# Antibody Fv variants against the Chloracidobacterium FeoA domain protein

Target sequence: MKRWLAALRPSSATSATPQTLADVPAGERVRVRRLLDMDGAETLRERGLCETSEVRVIADGDPLVCSVLGVRMTLNRHTAQGILVERLP

Starting Fv, with VH and VL each numbered sequentially: VH: QVQLVETGGGLVQPGGSLRLSCEASEITQDNFIMTWVRQAPGKGLEWVSLIFNPIYKYLSDSLKGRFTVSRDNSKNTMNLEMNSLRAGDTAVYYCARDSNPYVSYMAVWGQGTTVTVSS VL: AIQLTQSPSSLSASVGDRVTITCQATHDNKIFMNWYQQKPGKAPKLLIYDAKKRQTGVPSRFSGSGFGTTFTFTISSLQPEDIATYFCHQAYGKIEIFGPGTKVEIK

Predicted starting complex, target first:
């Protein structure tokens, strides 16, 4: 049981390409693809974090700190888990 | 290659219930957006629901309260519970998902399962 | 609410003709358009994503362009196997949005 659970758990932590903003290591830049959290999404868009935005993760803890167009913002990790991203070249 | 297969369609009377399932041919641990889309006879495509995970899942506004969507990533399945069915729910129901976890377009589609709601 | 329209709703053209379909969004949500082909009795098939990118295995006669609210889909030389209905699509926030479809037939 423990061996099977360990094999299932770490795949997202070892991914070379993050799926959500919450998975992005500090120092990396990504582009926002989709905002799934509609209760918080409009507020994020008003602050400049919207679809197609380039985002740099400054601190990948809890809270997550990121930068959009040079402006820092703090997100709880739940919110960051609803922000789908793609890797920049 | 991932293949999707829908099951659970059939003939049902108005007010009845059905459960549709969409099974993927390969096991994956990544979260993908999976989608239900339906098409009434001779009509266009109508979005039904999407699911990314247990928290981020949504139904179209017209179906809230009657339909629910769930997903079991360990079995690579998505389910659609349909209750209080009406004649207007008669359609082919497709499941679809992205080609990889970083995109938001439906690259993989099943062949559909037919739901017919009639007296 | 964001809606997609398509024009024309149907068209007939000869083999070899250039065919162009337009999809218009009611709002510029900064999302690119995707295009699907559906042949009679079959599931939809993705042809073009992110406005202009061709999905793997899609013939080069299919192309797309556009940004903002207006997107176009083109078949440079219509073939008999291209008889289908074509749908535009956007993924925005918590919803998927489809255009009403354009039926393409051979004269």
């Amino acid at each position: 049981m423990k061996r099977w659970l360990a094999a299932l758990r770490p795949s997202s932590a070892t991914s070379a390409t993050p799926q959500t903003l919450a998975d992005v290591p500090a120092g990396e830049r990504v582009r926002v693809r989709r905002l799934l959290d509609m209760d918080g999404a409009e507020t994020l868009r008003e602050r400049g974090l919207c679809e197609t935005s380039e985002v740099r993760v400054i601190a990948d803890g809890d809270p997550l700190v990121c930068s959009v167009l040079g402006v820092r913002m703090t997100l709880n990790r739940h919110t960051a888990q609803g922000i789908l991203v793609e890797r920049l070249p | 290659q991932v293949q999707l297969v829908e099951t659970g369609g059939g003939l049902v009377q108005p007010g009845g219930s059905l459960r549709l399932s969409c099974e993927a041919s390969e096991i994956t641990q990544d979260n993908f957006i999976m989608t239900w889309v339906r098409q009434a006879p001779g009509k266009g495509l109508e979005w039904v629901s999407l699911i990314f995970n247990p928290i981020y899942k949504y139904l179209s506004d017209s179906l809230k309260g009657r339909f629910t969507v769930s997903r079991d990533n360990s079995k690579n399945t998505m389910n659609l519970e349909m209750n209080s069915l009406r004649a207007g729910d008669t359609a082919v129901y497709y499941c679809a998902r992205d080609s990889n976890p970083y995109v938001s377009y439906m690259a993989v589609w099943g062949q559909g399962t037919t739901v017919t709601v009639s007296s | 609410a964001i809606q997609l329209t398509q024009s024309p709703s149907s068209l007939s053209a000869s083999v070899g003709d250039r065919v162009t379909i337009t999809c218009q969004a009611t709002h510029d949500n900064k999302i690119f358009m995707n295009w699907y082909q559906q042949k009679p009795g079959k599931a939809p098939k993705l042809l073009i994503y992110d406005a202009k990118k061709r999905q793997t295995g899609v013939p080069s006669r299919f192309s797309g362009s556009g940004f903002g609210t207006t997107f176009t889909f083109t078949i440079s030389s219509l073939q008999p196997e291209d008889i289908a209905t074509y749908f535009c699509h956007q993924a925005y926030g918590k919803i998927e949005i489809f255009g009403p479809g354009t039926k393409v037939e051979i004269k």

All structures and binding effects here, however plausible, are computed rather than measured.

## VH P101N + VL I31Q

VH P101N + VL I31Q is predicted to underperform the starting design, which remains the baseline. In CDR-H3, P101 rests against target Q19, while asparagine finds no lasting partner. In CDR-L1, I31 lies against target E51, while glutamine only grazes target T52. VL G93 and I95 also lose their backbone hydrogen bonds to target R34, so the cost may extend beyond the mutated sites.

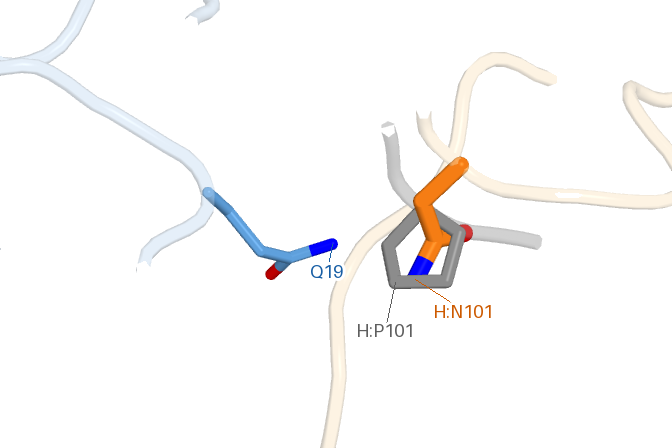
VH P101N near target Q19, with the old side chain in gray, the new one in orange and target residues in blue. In every panel, a dashed line is a polar contact in that particular model; some don't hold up in repeat predictions, and the text doesn't count them.

## VH Y102N + VL K94S

In this binder, VH Y102N + VL K94S is predicted to boost binding. In CDR-H3, the tyrosine's contact with target E86 gives way to an asparagine hydrogen bond with target R33. In CDR-L3, lysine leans on target M38, whereas serine only skims target R34, L36 and D37. VL Y92 also gains a hydrogen bond to target R45. The new polar contacts may explain the gain, though neither mutation is tested alone. Both enter the baseline.

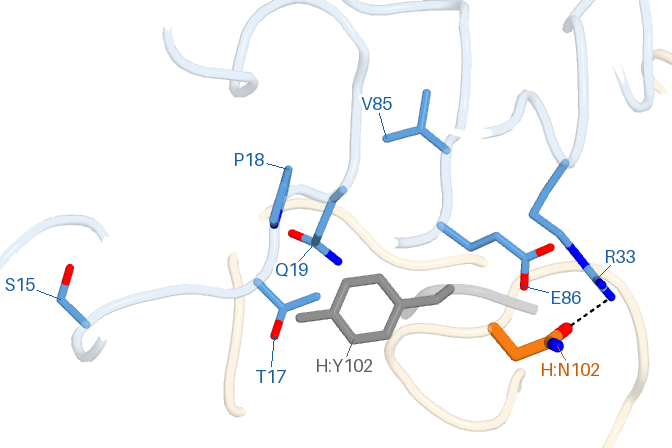
VH Y102N among target residues including Q19, R33 and E86.

## VH I55N + VL D50Q

After VH I55N + VL D50Q, the binder is expected to hold the target far more loosely than the baseline does. VH position 55, in CDR-H2, only brushes target H78 with either side chain. The clearer change is in CDR-L2, where D50 forms a salt bridge with target R33 and neutral glutamine instead hydrogen-bonds to target E86. Losing that charge pair is the likelier cause.

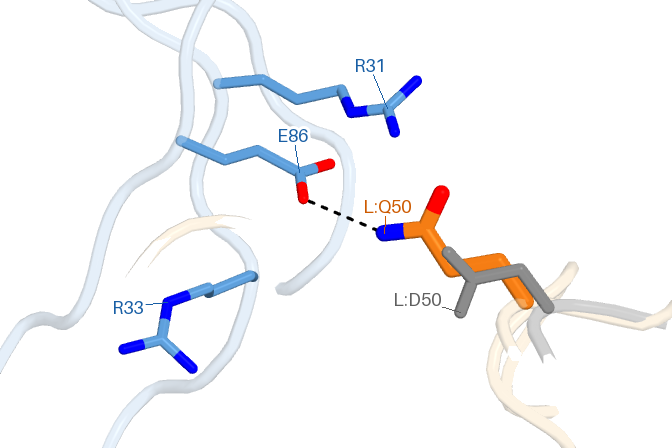
VL D50Q with target R31, R33 and E86.

## VL Y92E + G93H

The CDR-L3 pair VL Y92E + G93H falls far below the baseline in predicted binding. Y92 hydrogen-bonds to target R45 and lies against R45 and E51; glutamate touches target M38 instead. Histidine keeps glycine's backbone bond to target R34 and adds hydrogen bonds to target R45, E51 and the L35 backbone. These additions evidently do not compensate, perhaps because the tyrosine's contacts are gone and VH I33 leaves target R34.

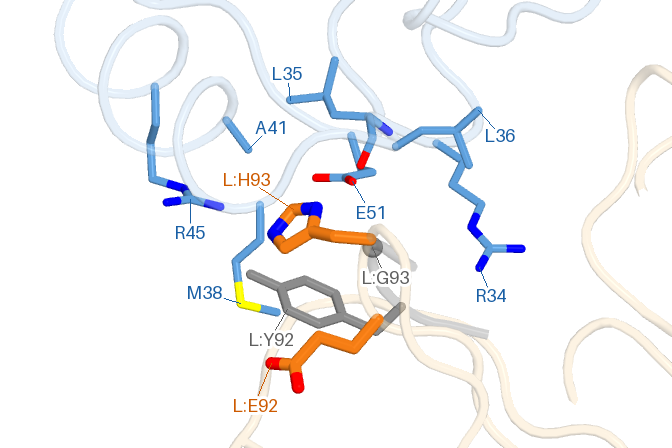
VL G93H and Y92E with target residues including R34, M38, R45 and E51.

## VH N102G + VL E96Q

In this binder, VH N102G + VL E96Q sharply reduces modelled binding. Glycine cannot make the asparagine's side-chain hydrogen bond to target R33. In CDR-L3, glutamine is close to glutamate in size but uncharged, and the salt bridge with target R34 fades to a faint contact. VL I95 loses its backbone bond to R34 too. Loosening the hold on both neighboring arginines probably accounts for the drop.

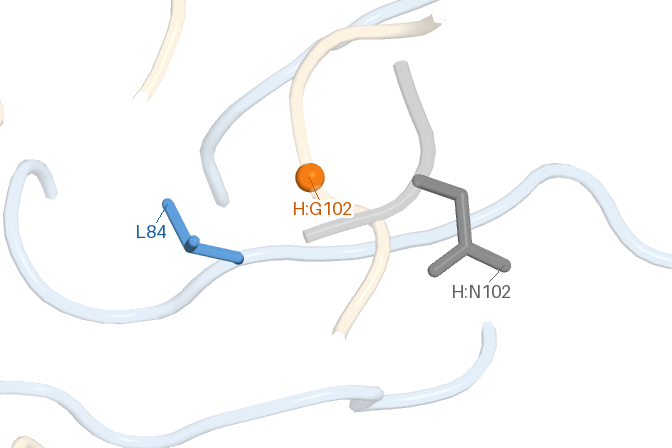
VH N102G near target L84, with the old binder laid onto the new pose.

## VH N102D + VL G93I

With VH N102D + VL G93I, the binder is predicted to grip the target more loosely than the baseline does. Aspartate might seem suited to target R33, yet it loses the asparagine's hydrogen bond and finds no stable partner. Isoleucine keeps the backbone bond to target R34 and reaches target A41. The binder repositions, however, breaking the VL D50 salt bridge to R33 and the VL Y92 hydrogen bond to target R45, which may outweigh the added nonpolar contact.

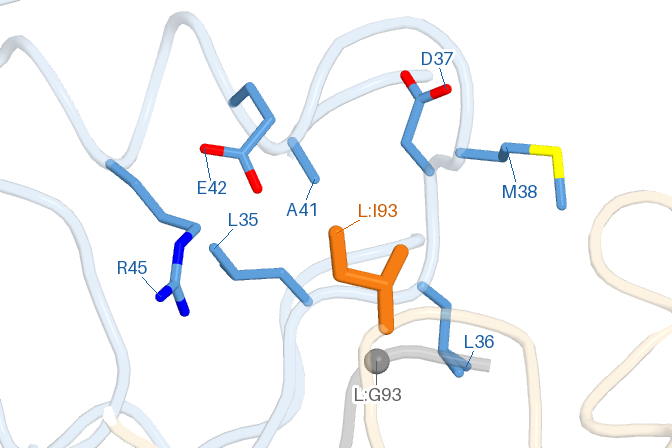
VL G93I with target residues including M38, A41, E42 and R45.

## VH F32S + VL Y92E

VH F32S + VL Y92E is computed to underperform the baseline. In CDR-H1, F32 has no consistent target contact, and serine just grazes target Q19. Glutamate at VL 92 again gives up the tyrosine's contacts with target R45 and E51, and the binder settles in a different position. An acid may be unwelcome so near target E42 and E51.

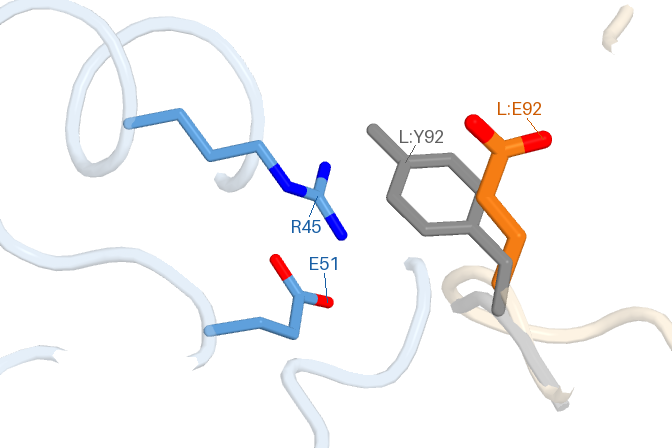
VL Y92E with target R45 and E51.

## VL G93I + S94I

In this binder, VL G93I + S94I lowers predicted binding. I93 keeps the backbone bond to target R34 and meets target A41, while I94 nestles against target L36 and M38, where serine made little contact. The binder moves, and VL I95 loses its backbone bond to R34 while VL Y92 leaves target E51. Extra hydrophobic bulk seems to cost CDR-L3 its fit.

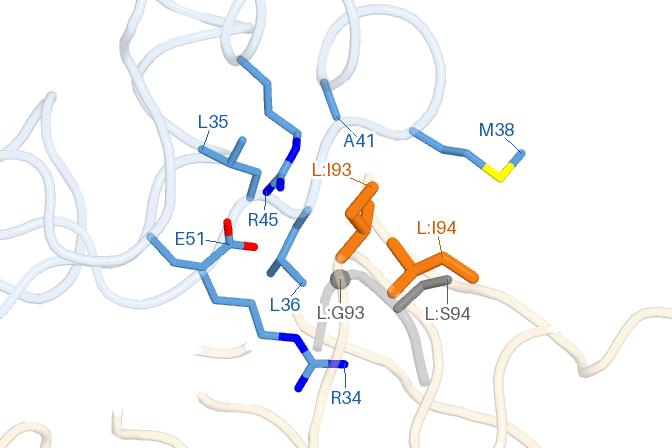
VL G93I and S94I with target residues including R34, L36, M38 and A41.

## VH D30R + VL Y92R

After VH D30R + VL Y92R, the binder is predicted to hold the target more tightly than the baseline does. In CDR-H1, D30 has no lasting partner, but the longer arginine reaches target Q19. VL R92 trades the tyrosine's contacts for a salt bridge with target E42, despite sitting near the positive target R45. VH Y58 also gains a hydrogen bond to the target M38 backbone. The salt bridge is a plausible contributor, though the mutations cannot be separated. Both join the baseline.

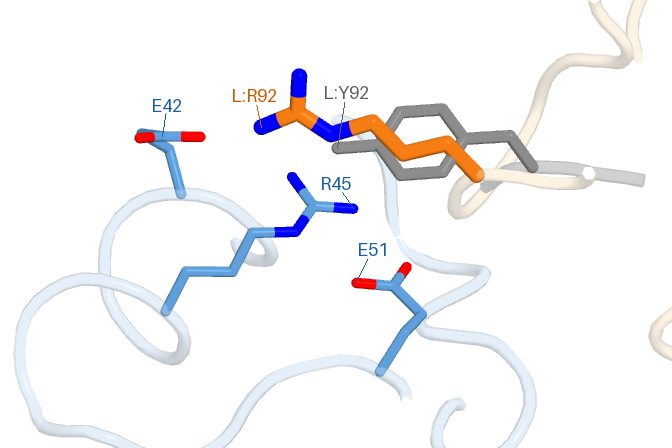
VL Y92R with target E42, R45 and E51.

## VH T28L + VL A91S

VH T28L + VL A91S is expected to bind far more weakly than the baseline. Neither threonine nor leucine at VH 28, in CDR-H1, engages the target. In CDR-L3, A91 sits against target R34, but the more polar serine hardly reaches it. VH V103 also loses its contact and backbone hydrogen bond with R34, which suggests that the snug fit around this arginine is disturbed.

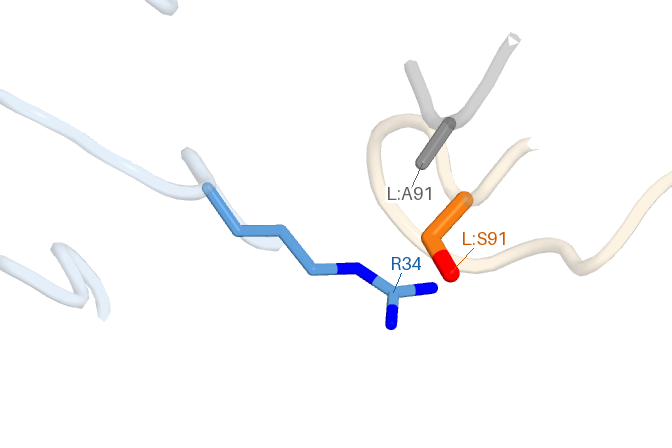
VL A91S beside target R34.

## VH V103P + VL A91S

In this binder, VH V103P + VL A91S is predicted to reduce binding. In CDR-H3, V103 fits against target R33, R34 and L84. Proline keeps the backbone bond to R34 but no longer rests against it, while VL S91 this time does. VH Y58 exchanges its hydrogen bonds to the target L36 and M38 backbone for one to D37. Either rearrangement could contribute to the loss.

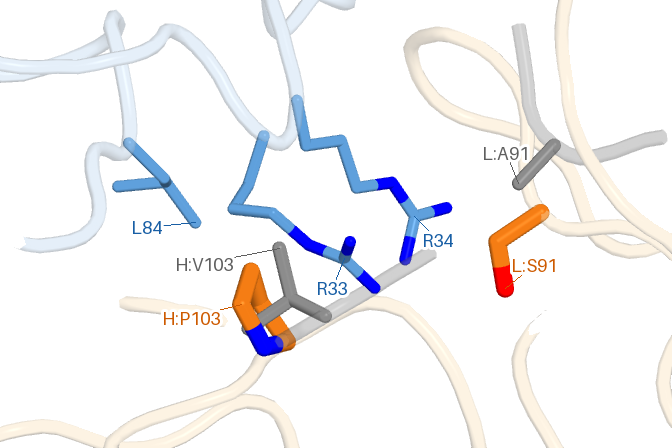
VH V103P and VL A91S with target R33, R34 and L84.

## VH N102Q + VL G93S

After VH N102Q + VL G93S, the modelled hold on the target is looser than the baseline's. Glutamine still hydrogen-bonds to target R33 but lacks the asparagine's close fit against it. Serine gains bonds to target R45 and the L35 backbone, while dropping the backbone bond to target E51 that G93 makes in this baseline. VH V103 also stops resting against target R34. Even modest enlargements may unsettle these loops.

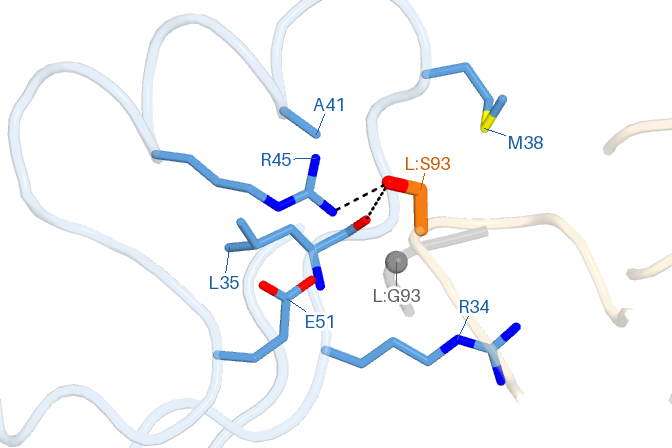
VL G93S with target residues including R34, L35, R45 and E51.

## VH F52Y + P101D

VH F52Y + P101D roughly matches the baseline in predicted binding and is not carried forward. In CDR-H2, tyrosine keeps the phenylalanine's contacts with target L36 and L84 and adds a hydrogen bond to target Q19. Proline at 101 lies against target E86, which aspartate scarcely touches. A gain and a loss may cancel, or both may be minor.

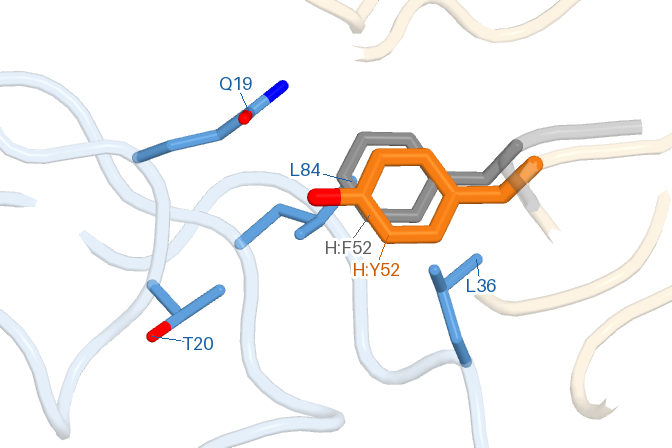
VH F52Y with target Q19, T20, L36 and L84.

## VL G93E + I95M

In this binder, VL G93E + I95M weakens computed binding. Both positions keep their backbone bonds to target R34, and both new side chains reach target M38. Glutamate forms a salt bridge with target R45, but it also approaches the negative target E51, losing glycine's backbone bond there. That repulsion, along with VH Y58 leaving target L36, may outweigh the new charge pair.

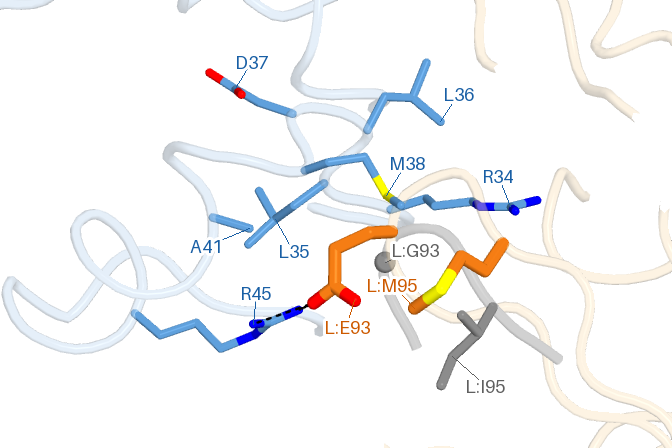
VL G93E and I95M with target residues including R34, M38, A41 and R45.

## VH N102D + V103P

With VH N102D + V103P, the binder is expected to hold on more loosely than the baseline does. Here aspartate does form a salt bridge with target R33 in place of the hydrogen bond, but it sits near the similarly charged target E86. Proline preserves the valine's contacts. VH P101 leaves E86 and VH Y58 leaves target M38. A neutral amide may suit this spot between opposite charges better than an acid does.

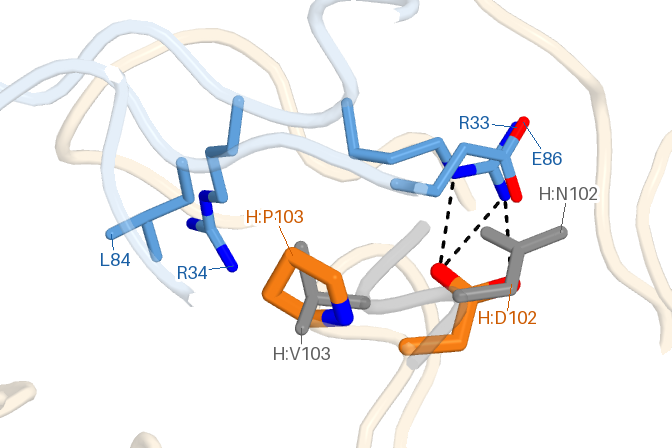
VH V103P and N102D with target R33, R34, L84 and E86.

## VH V103P + VL K30G

VH V103P + VL K30G is predicted to trail the baseline. Proline keeps the backbone bond to target R34 but loses the valine's side-on contact with it. In CDR-L1, K30 makes a backbone hydrogen bond to target T52 that glycine fails to keep, possibly because the loop becomes more flexible. VL I31 also leaves target E51, and a new bond from VH S104 to target R33 does not make up the difference.

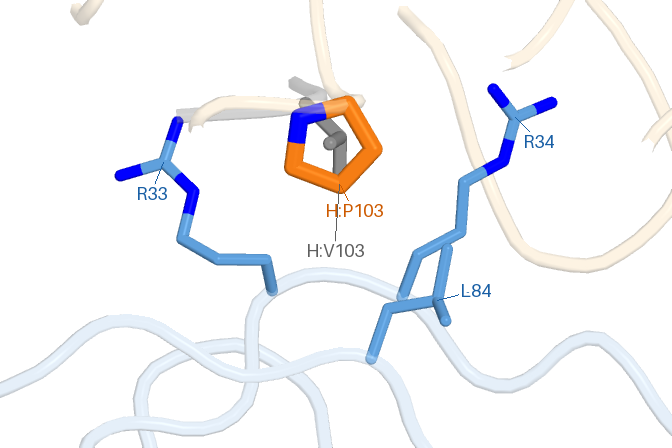
VH V103P with target R33, R34 and L84.

## VL G93R + I95D

In this binder, VL G93R + I95D greatly reduces predicted binding. Both backbone bonds to target R34 survive, but the one from position 93 to target E51 does not. R93 forms a salt bridge with target E42 while pressing against the positive target R45. The binder shifts and VH Y58 leaves target L36. Crowding and repulsion may be responsible, as may replacing the hydrophobic I95 with an acid.

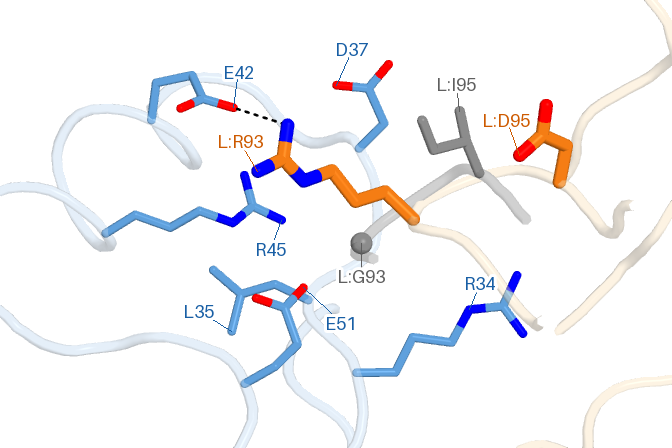
VL G93R and I95D with target residues including R34, D37, E42 and R45.

## VH P101R + N102W

After VH P101R + N102W, the binder is predicted to hold the target much more loosely than the baseline does. Arginine loses the proline's contact with target E86 and forms no salt bridge in return. Tryptophan lies across target R33 and E86 but lacks the asparagine's hydrogen bond. VH Y58 again leaves target L36, suggesting that the bulkier CDR-H3 disturbs contacts beyond its own.

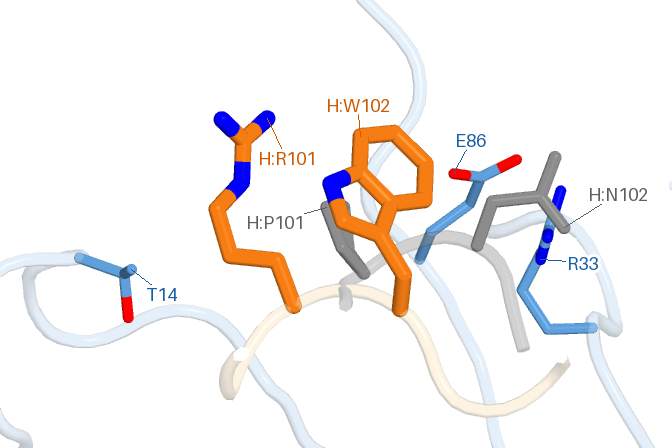
VH N102W and P101R with target T14, R33 and E86.

## The resulting design

The best design carries VH D30R + Y102N and VL Y92R + K94S. Its predicted binding is far better than the starting design's, with moderate confidence in the modelled interface.

Its sequence: VH: QVQLVETGGGLVQPGGSLRLSCEASEITQRNFIMTWVRQAPGKGLEWVSLIFNPIYKYLSDSLKGRFTVSRDNSKNTMNLEMNSLRAGDTAVYYCARDSNPNVSYMAVWGQGTTVTVSS VL: AIQLTQSPSSLSASVGDRVTITCQATHDNKIFMNWYQQKPGKAPKLLIYDAKKRQTGVPSRFSGSGFGTTFTFTISSLQPEDIATYFCHQARGSIEIFGPGTKVEIK

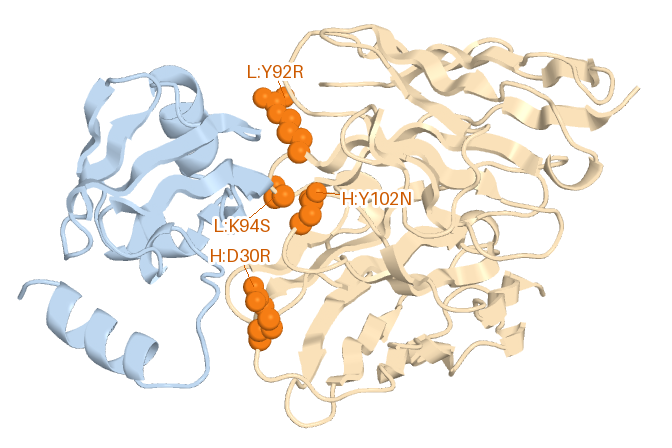
The whole final complex, with the target in pale blue, the binder in pale orange and side chains that differ from the start as orange spheres.

## What this target wants from a binder

The predictions favor a close hold on the target strand bearing R33 and R34. R33 pairs with an acid at VL 50 and a compact, neutral asparagine at VH 102. R34 takes an acid at VL 96, small nonpolar neighbors in VL A91 and VH V103, and backbone hydrogen bonds from VL G93, VL I95 and VH V103.

Around this core, the models place VH I33 against target L84 and the aromatic VH F52, Y56 and Y58 against target L36, with tyrosine apparently tolerated at 52. At the edges, they favor arginine at VL 92 facing target E42, together with arginine at VH 30 near target Q19, and a small serine at VL 94.

The predictions argue against neutralizing VL D50 or E96, an acid at VL 92, serine at VL 91 and proline at VH 103. Every variant that replaces VL G93 or VH N102 also fares worse, even with new hydrogen bonds or salt bridges. Because all mutations come in pairs, these preferences are inferences, but added contacts seldom appear to pay when they disturb the existing fit.